# Substitutions in a minibinder against a rubrerythrin domain protein

The binder covers a surface of helices and adjoining loops on its target, a rubrerythrin diiron-binding domain-containing protein. Nonpolar side chains there lie among charged ones and exposed backbone groups.

Target sequence: MQWASAHMIGYRIFANYWRPKLMYMVYPYWFRSQFVPIWATSTPDALELMRNSVQGERNDELFYDQLIQLAPNPEQAEVITSIRNDERGHNQMFRQMYRELTGHEVTGVSNEAPEQVTSYTAGLQKAFQGELSAVEKYRKIWFGLPYGVYKDTLYGIILDEQKHASKYNNLLLLNLAAYR

Starting minibinder, 70 residues: MLYDTSKMSNEELIELLETLPSDSPNYWRAYFELEERSKDPDNPAPGLYAPDSPFYQRVKAKAAAERARR

Modelled complex:
Amino acid sequence: MQWASAHMIGYRIFANYWRPKLMYMVYPYWFRSQFVPIWATSTPDALELMRNSVQGERNDELFYDQLIQLAPNPEQAEVITSIRNDERGHNQMFRQMYRELTGHEVTGVSNEAPEQVTSYTAGLQKAFQGELSAVEKYRKIWFGLPYGVYKDTLYGIILDEQKHASKYNNLLLLNLAAYR
Amino acid sequence: MLYDTSKMSNEELIELLETLPSDSPNYWRAYFELEERSKDPDNPAPGLYAPDSPFYQRVKAKAAAERARR
């Protein structure tokens, strides 16, 4: 019994997670709960992050307009314009989700000063880093949103931010290649 | 369907929070309506959203548990 008990104690701890009846429901469930991120964003916190993002829209528009004006050719300007248009759509989606989930409209604007762009290449680099930071912020928002259309909408926005980061990186490469 | 929670009583809003899942938009519309009402010093809801309120803690715990199950 003592030898079998020692093995059965380990097996009983394991079997409590893997019992035939509970193995289909509890083992994946209970075991998975140990892997839930402890920093998962609450729904109110996610909505505040969305509101802050929308409040920065005017400064973002001013930044994109500066990049577009500095672009060395129409092809590059058109890439940046496509990114700005995507961001306008994202802000409308954030406003709609915020209104649906809170019953209130986003009001106000960021009190941060608009960014000045004095160099096209430096501006592209800043835009690239901004898109990567947006991916991280929007992943936090995603954790806090209800399942269904809200998470699905955010997933598409995250993919767009990654697409935009790739586009800015490509524009940087094209401008570095011009020294050859 | 999104409810017009501005027309609902506090009791109706509390019932929504107690009966709806936290992945329902109407759960959060009720939540934010009660939170807004609690800010009015002339006609406050009970201190529902004070950090130590038993009601607020139940609402947060329900939402967290439902999120963890999904």

All structures and changes in binding described here are computed, with none measured in the lab. Each mutant makes one substitution in the binder and is compared with the best design so far, on which it is built.

## 1. p.Tyr31Trp

What happens when tryptophan replaces Tyr31, which sits in the binder's second helix and rests against target Pro44?

The mutant scores below the starting design. No reliable placement on the target emerges, so the reason is uncertain, but the larger indole ring may fit poorly beside the proline.

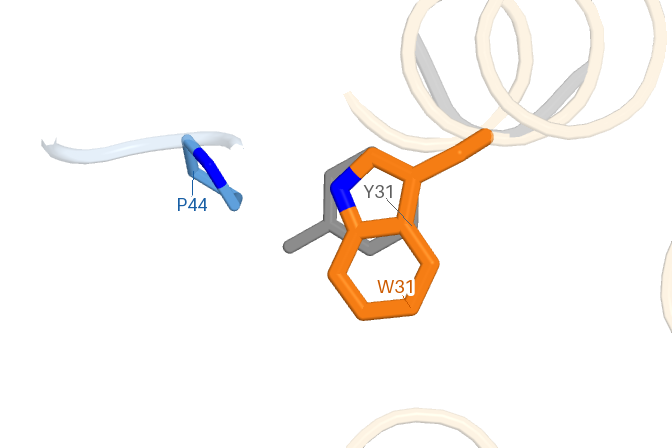
Close-up of p.Tyr31Trp laid onto the earlier pose near target Pro44, with the old side chain gray, the new one orange and the target blue. These views use one predicted model apiece and draw its polar contacts as dashes; the text counts only contacts that most of the models share.

## 2. p.Arg29Glu

Arg29, in the binder's second helix, touches target Glu100 and Leu101 and hydrogen-bonds to the backbone of Arg99, Glu100 and Leu101. What does reversing its charge do?

The result is expected to be a much weaker binder, and its position on the target is uncertain. A glutamate side chain cannot donate hydrogen bonds to backbone carbonyls, and target Glu100 probably repels it.

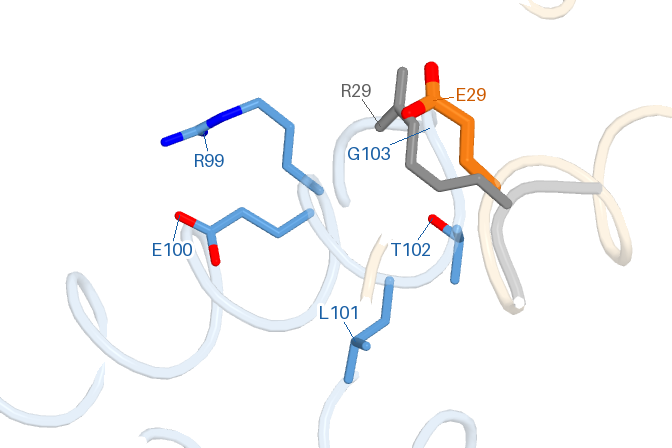
The p.Arg29Glu substitution, laid onto the earlier pose beside target Arg99 through Gly103.

## 3. p.Ala63Gln

Ala63, in the binder's third helix, has no consistent contact with the target. How does glutamine fare there?

It scores far above the starting design, and p.Ala63Gln is carried forward. The binder shifts on the target, yet Gln63 also lacks a steady partner. Its contacts do not explain the gain, which may arise indirectly through how the binder sits.

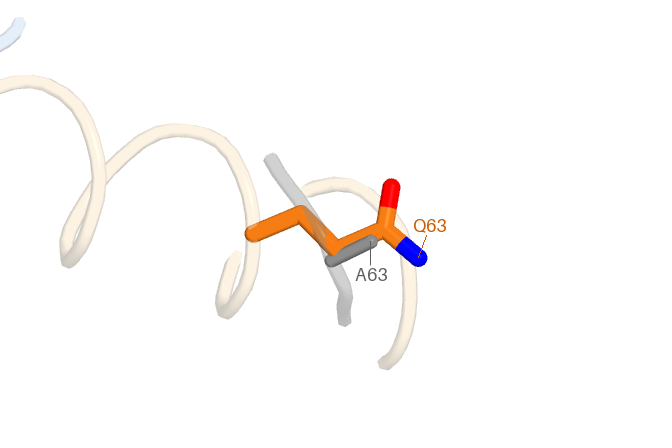
The p.Ala63Gln substitution, with no target residue near enough to be drawn.

## 4. p.Arg67Ala

What comes of trimming Arg67, which reaches from the binder's third helix to target Ser42, down to alanine?

This mutant is expected to be a weaker binder than the best design so far. Ala67 keeps no regular contact, and the binder moves, with its Arg70 gaining a backbone hydrogen bond to target Tyr147. In this setting, the new bond apparently does not make up for the lost packing.

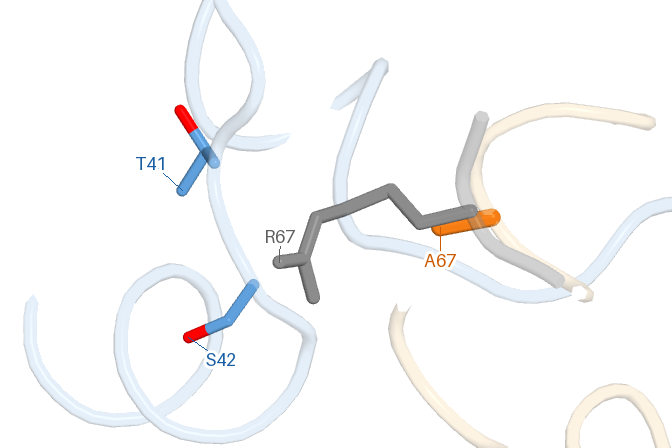
The p.Arg67Ala substitution beside target Thr41 and Ser42.

## 5. p.Leu2Ile

Leu2, in the loop that begins the binder, lies against target Glu100. What does its isomer isoleucine do?

The mutant scores about level with the best design so far, and leucine stays. Ile2 only grazes target Glu100 and Tyr150. Binder Arg29 trades its hydrogen bonds to the backbone of target Arg99 and Glu100 for packing against Thr102 and Gly103, so the changes may cancel out.

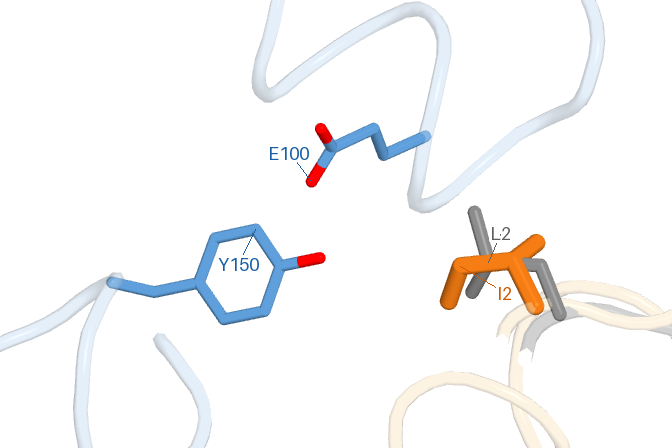
The p.Leu2Ile substitution with target Glu100 and Tyr150.

## 6. p.Arg70Leu

Arg70 ends the binder in a loop and leans on target Tyr147. How does a nonpolar leucine compare?

Leucine scores below arginine. It still meets Tyr147, which suggests that touching this residue is only part of the job, and that arginine's length or charge also counts.

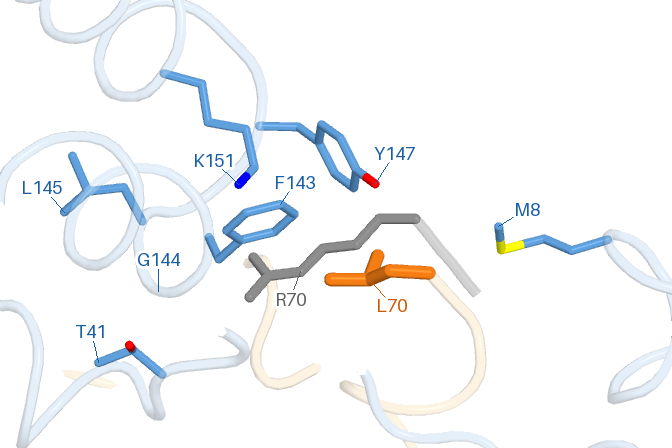
The p.Arg70Leu substitution among target residues including Met8, Thr41, Phe143 and Tyr147.

## 7. p.Phe32Leu

Phe32, in the binder's second helix, nestles among target Pro44, Leu47 and Thr102. What if it becomes leucine?

A much weaker binder is expected, and the prediction settles on no dependable arrangement. Leucine is still hydrophobic, but probably cannot span this patch as a broad, flat ring does.

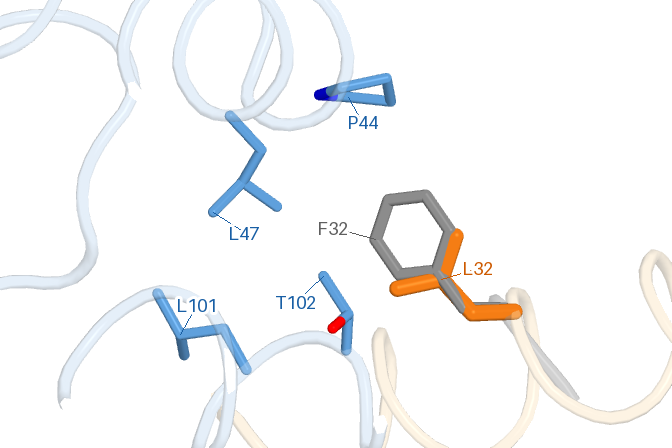
The p.Phe32Leu substitution, laid onto the earlier pose with target Pro44, Leu47, Leu101 and Thr102.

## 8. p.Phe32Gly

What is the effect of glycine in place of binder Phe32, the ring that meets target Pro44, Leu47 and Thr102?

The mutant scores far below the best design so far and cannot be placed with confidence. Glycine offers no side chain to cover the patch, and its flexibility may also loosen the helix.

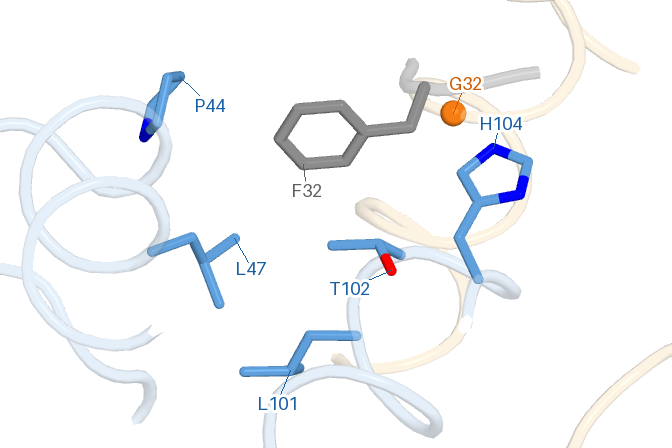
The p.Phe32Gly substitution, laid onto the earlier pose near target Pro44, Leu47, Thr102 and His104.

## 9. p.Tyr31Ala

In the best design so far, binder Tyr31 only brushes target Pro44. What follows from making it alanine?

This mutant is expected to be a far weaker binder. Ala31 has no lasting contact, and the binder shifts: its Phe32 leaves target Pro44 and gains His104, while its Tyr49 moves onto Pro44. Binder Asp23 and Pro25 lose target Pro146 and Leu101, respectively. Since tryptophan also fares worse, tyrosine may be the size that keeps its neighbours in position.

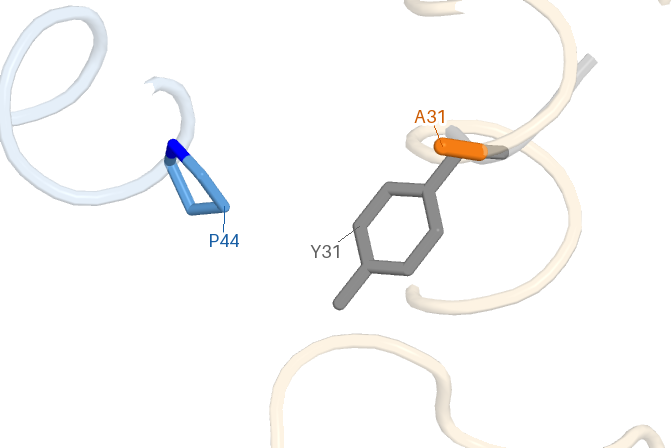
The p.Tyr31Ala substitution next to target Pro44.

## 10. p.Asp23Gly

Asp23, in the loop before the binder's second helix, touches target Pro146 and Tyr147 and hydrogen-bonds to the Tyr147 backbone. How does glycine do here?

It scores far below aspartate, with no trustworthy pose. Losing the carboxylate likely removes an anchor to the target backbone, and the loop may become more mobile.

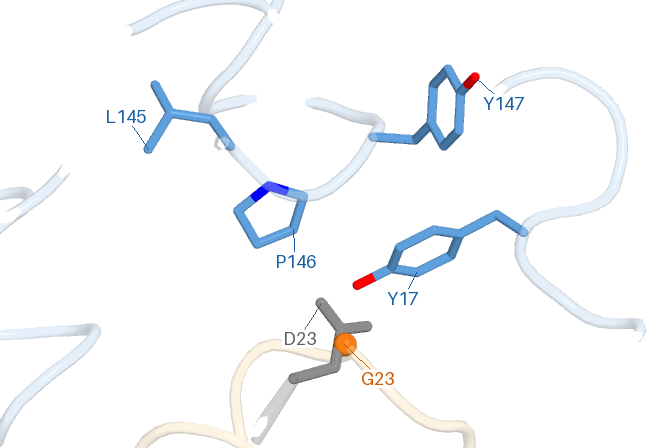
The p.Asp23Gly substitution with target Tyr17, Leu145, Pro146 and Tyr147.

## 11. p.Asp23Trp

What if binder Asp23, with its packing against target Pro146 and Tyr147 and its hydrogen bond, gives way to tryptophan?

The mutant is expected to be a much weaker binder. Trp23 reaches both target residues but lacks the hydrogen bond. The pose also changes, and binder Arg29 loses its packing and hydrogen bond with target Glu100. Added bulk seems a poor replacement for a well-placed polar group.

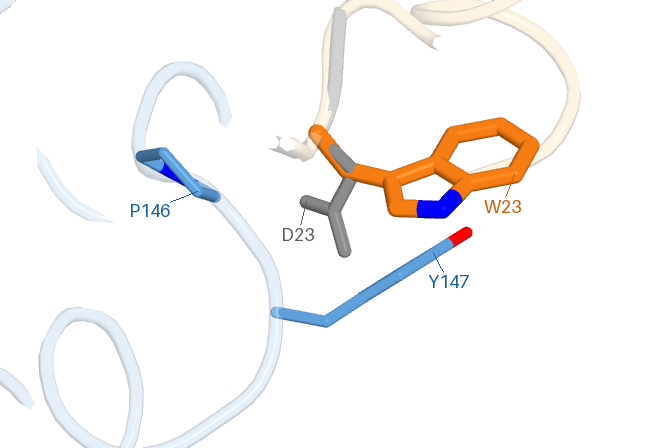
The p.Asp23Trp substitution near target Pro146 and Tyr147, with the old binder laid onto the new pose.

## 12. p.Phe32Val

How does valine compare with binder Phe32, which contacts target Pro44, Leu47 and Thr102?

The valine mutant scores far below the best design so far, and its docking is unresolved. Valine is short and less suited to helices. Taken with leucine and glycine, it points to a need for the ring's size and shape.

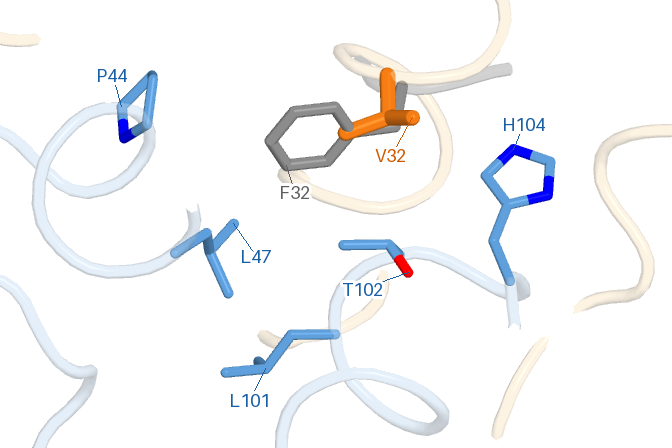
The p.Phe32Val substitution among target Pro44, Leu47, Leu101, Thr102 and His104.

## 13. p.Asp23Met

Binder Asp23 lies against target Pro146 and Tyr147 and bonds to the latter's backbone. What does a flexible methionine do in its place?

The expected result is a far weaker binder, with no clear placement. Methionine, like glycine and tryptophan, lacks the short carboxylate that probably secures this loop to the target.

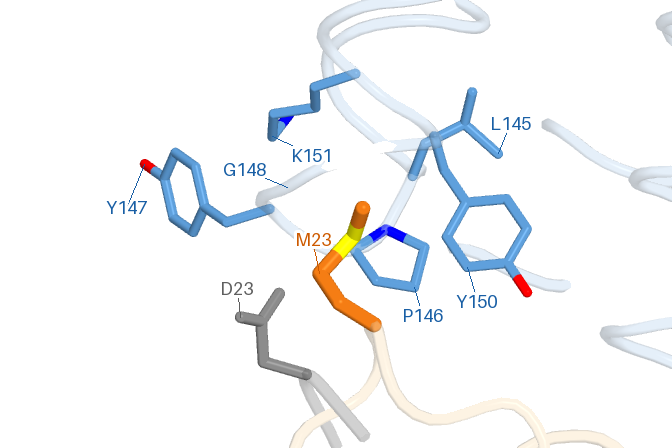
The p.Asp23Met substitution, laid onto the earlier pose near target Pro146, Tyr147, Tyr150 and Lys151.

## 14. p.Arg70Ala

What happens when the binder's terminal Arg70, which rests on target Tyr147, is shortened to alanine?

The mutant scores below the best design so far. Ala70 finds no stable partner, the binder shifts, and its Asp23 also stops packing against Tyr147. The long arginine may help hold the binder beside this target loop.

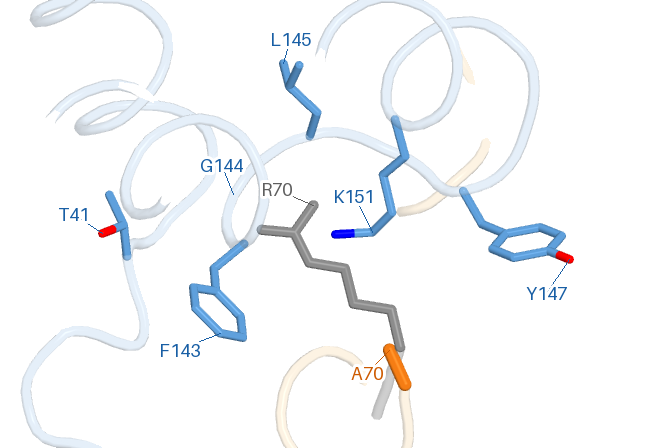
The p.Arg70Ala substitution with target residues including Thr41, Phe143, Tyr147 and Lys151.

## 15. p.Arg70Val

How does a branched valine fare where binder Arg70 meets target Tyr147?

This mutant is expected to be a weaker binder. Val70 makes only glancing contact with target Met8 and Tyr147. Leucine, alanine and valine all trail arginine, consistent with a preference for a long, positively charged side chain.

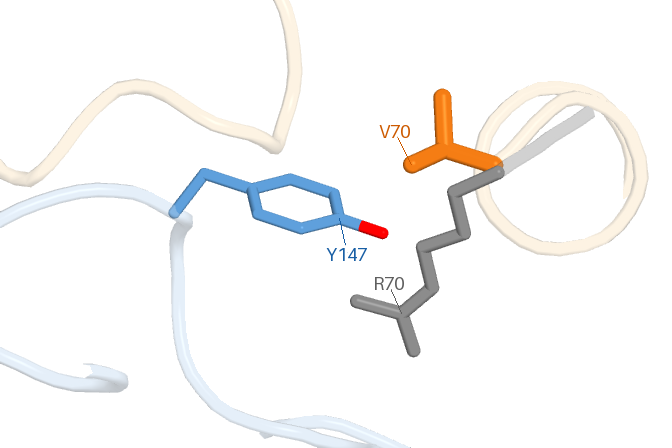
The p.Arg70Val substitution beside target Tyr147, with the old binder laid onto the new pose.

## 16. p.Trp28Val

Trp28, in the binder's second helix, covers target Thr43 and Pro44. What does the smaller valine do?

It scores above the best design so far, so p.Trp28Val is carried forward with p.Ala63Gln. Val28 touches only Thr43, and the binder settles differently. Its Tyr31 gains a hydrogen bond to target Glu48, and its Phe32 adds contacts with target Glu48 and Tyr98. Meanwhile binder Leu2 leaves target Glu100, and binder Asp23 no longer packs against target Pro146 and Tyr147. Removing the bulky indole may let the helix seat more favorably.

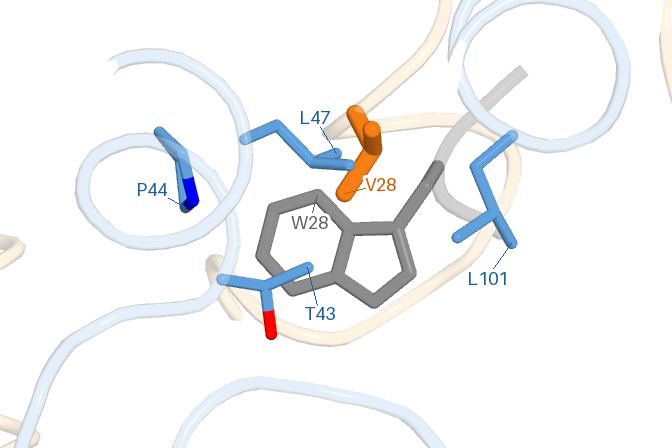
The p.Trp28Val substitution with target Thr43, Pro44, Leu47 and Leu101.

## 17. p.Gln63Leu

Gln63, in the binder's third helix, now lies against target Pro44. What if it becomes leucine?

The two designs score about the same, and glutamine is kept. Leu63 contacts target Ser42 as well as Pro44, and binder Tyr31 gains packing against target Glu48. These additions bring no clear benefit, but they suggest that the amide is dispensable in this pose.

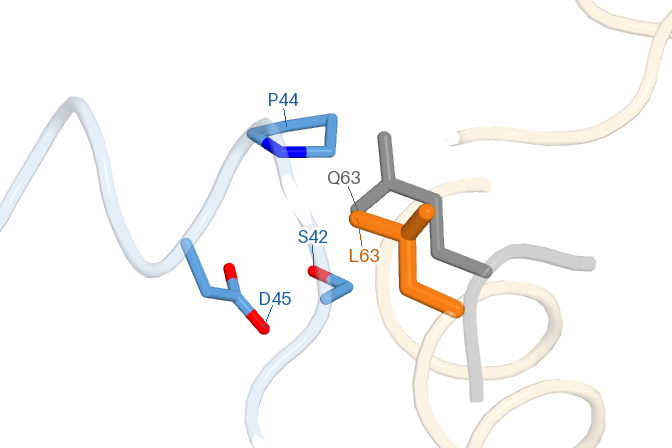
The p.Gln63Leu substitution beside target Ser42, Pro44 and Asp45.

## 18. p.Arg67Ala

With Val28 in place, binder Arg67 touches target Ala40 and Thr41 and forms a salt bridge with Asp45. What does alanine do in this setting?

The mutant is expected to be a stronger binder, and p.Arg67Ala is kept. Ala67 sits against target Thr41 and Ser42. A small side chain may let the third helix lie closer to that loop, outweighing the lost salt bridge. In mutant 4 the same alanine has no steady contact and scores below arginine, so its value seems to depend on the pose.

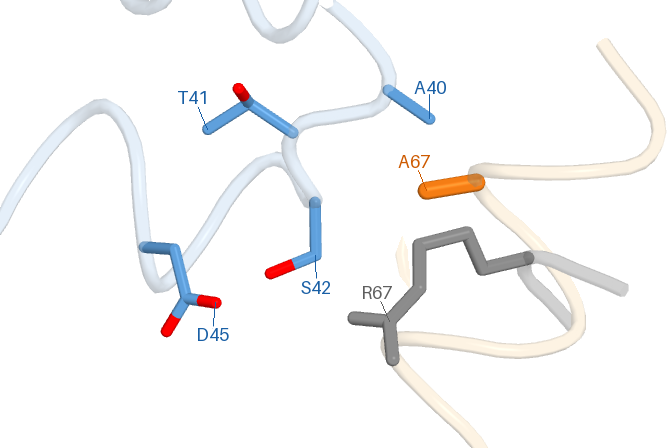
The p.Arg67Ala substitution with target Ala40, Thr41, Ser42 and Asp45.

## What does this target want from a binder?

The best design overall combines p.Trp28Val, p.Ala63Gln and p.Arg67Ala. It scores far above the start, and its interface is predicted with confidence.

Final sequence: MLYDTSKMSNEELIELLETLPSDSPNYVRAYFELEERSKDPDNPAPGLYAPDSPFYQRVKAKQAAEAARR

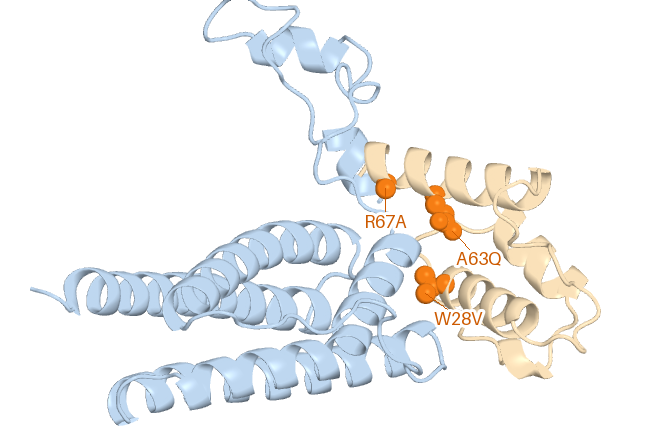
The whole final complex, with the target pale blue, the binder pale orange and the side chains that differ from the start as orange spheres.

The predictions favor an interface built on the binder's second helix. Phenylalanine at position 32 spans target Pro44, Leu47, Glu48, Tyr98 and Thr102. Tyrosine at 31 meets target Pro44 and hydrogen-bonds to Glu48, arginine at 29 bonds to the backbone of target Glu100, and a compact valine at 28 is preferred to tryptophan against target Thr43.

On the third helix, they favor glutamine or leucine at 63 against target Pro44 and, once Val28 is present, alanine at 67. Arginine is preferred at 70, where it ends up bonding to the backbone of target Thr41.

Polar contacts that no mutant tests surround this core. Binder Glu33 hydrogen-bonds to target His104, while salt bridges join binder Glu35 to target Arg51 and binder Lys60 to target Asp45 and Glu48. Binder Glu35 and Lys39 also lie near like charges, target Glu48 and Arg51 respectively.

The predictions disfavor smaller side chains at binder position 32, a negative charge at 29, alanine or tryptophan at 31, shorter nonpolar residues at 70, and glycine, tryptophan or methionine in place of Asp23. All of those comparisons precede the shift that comes with Val28, and position 67 shows that a preference can reverse when the binder moves.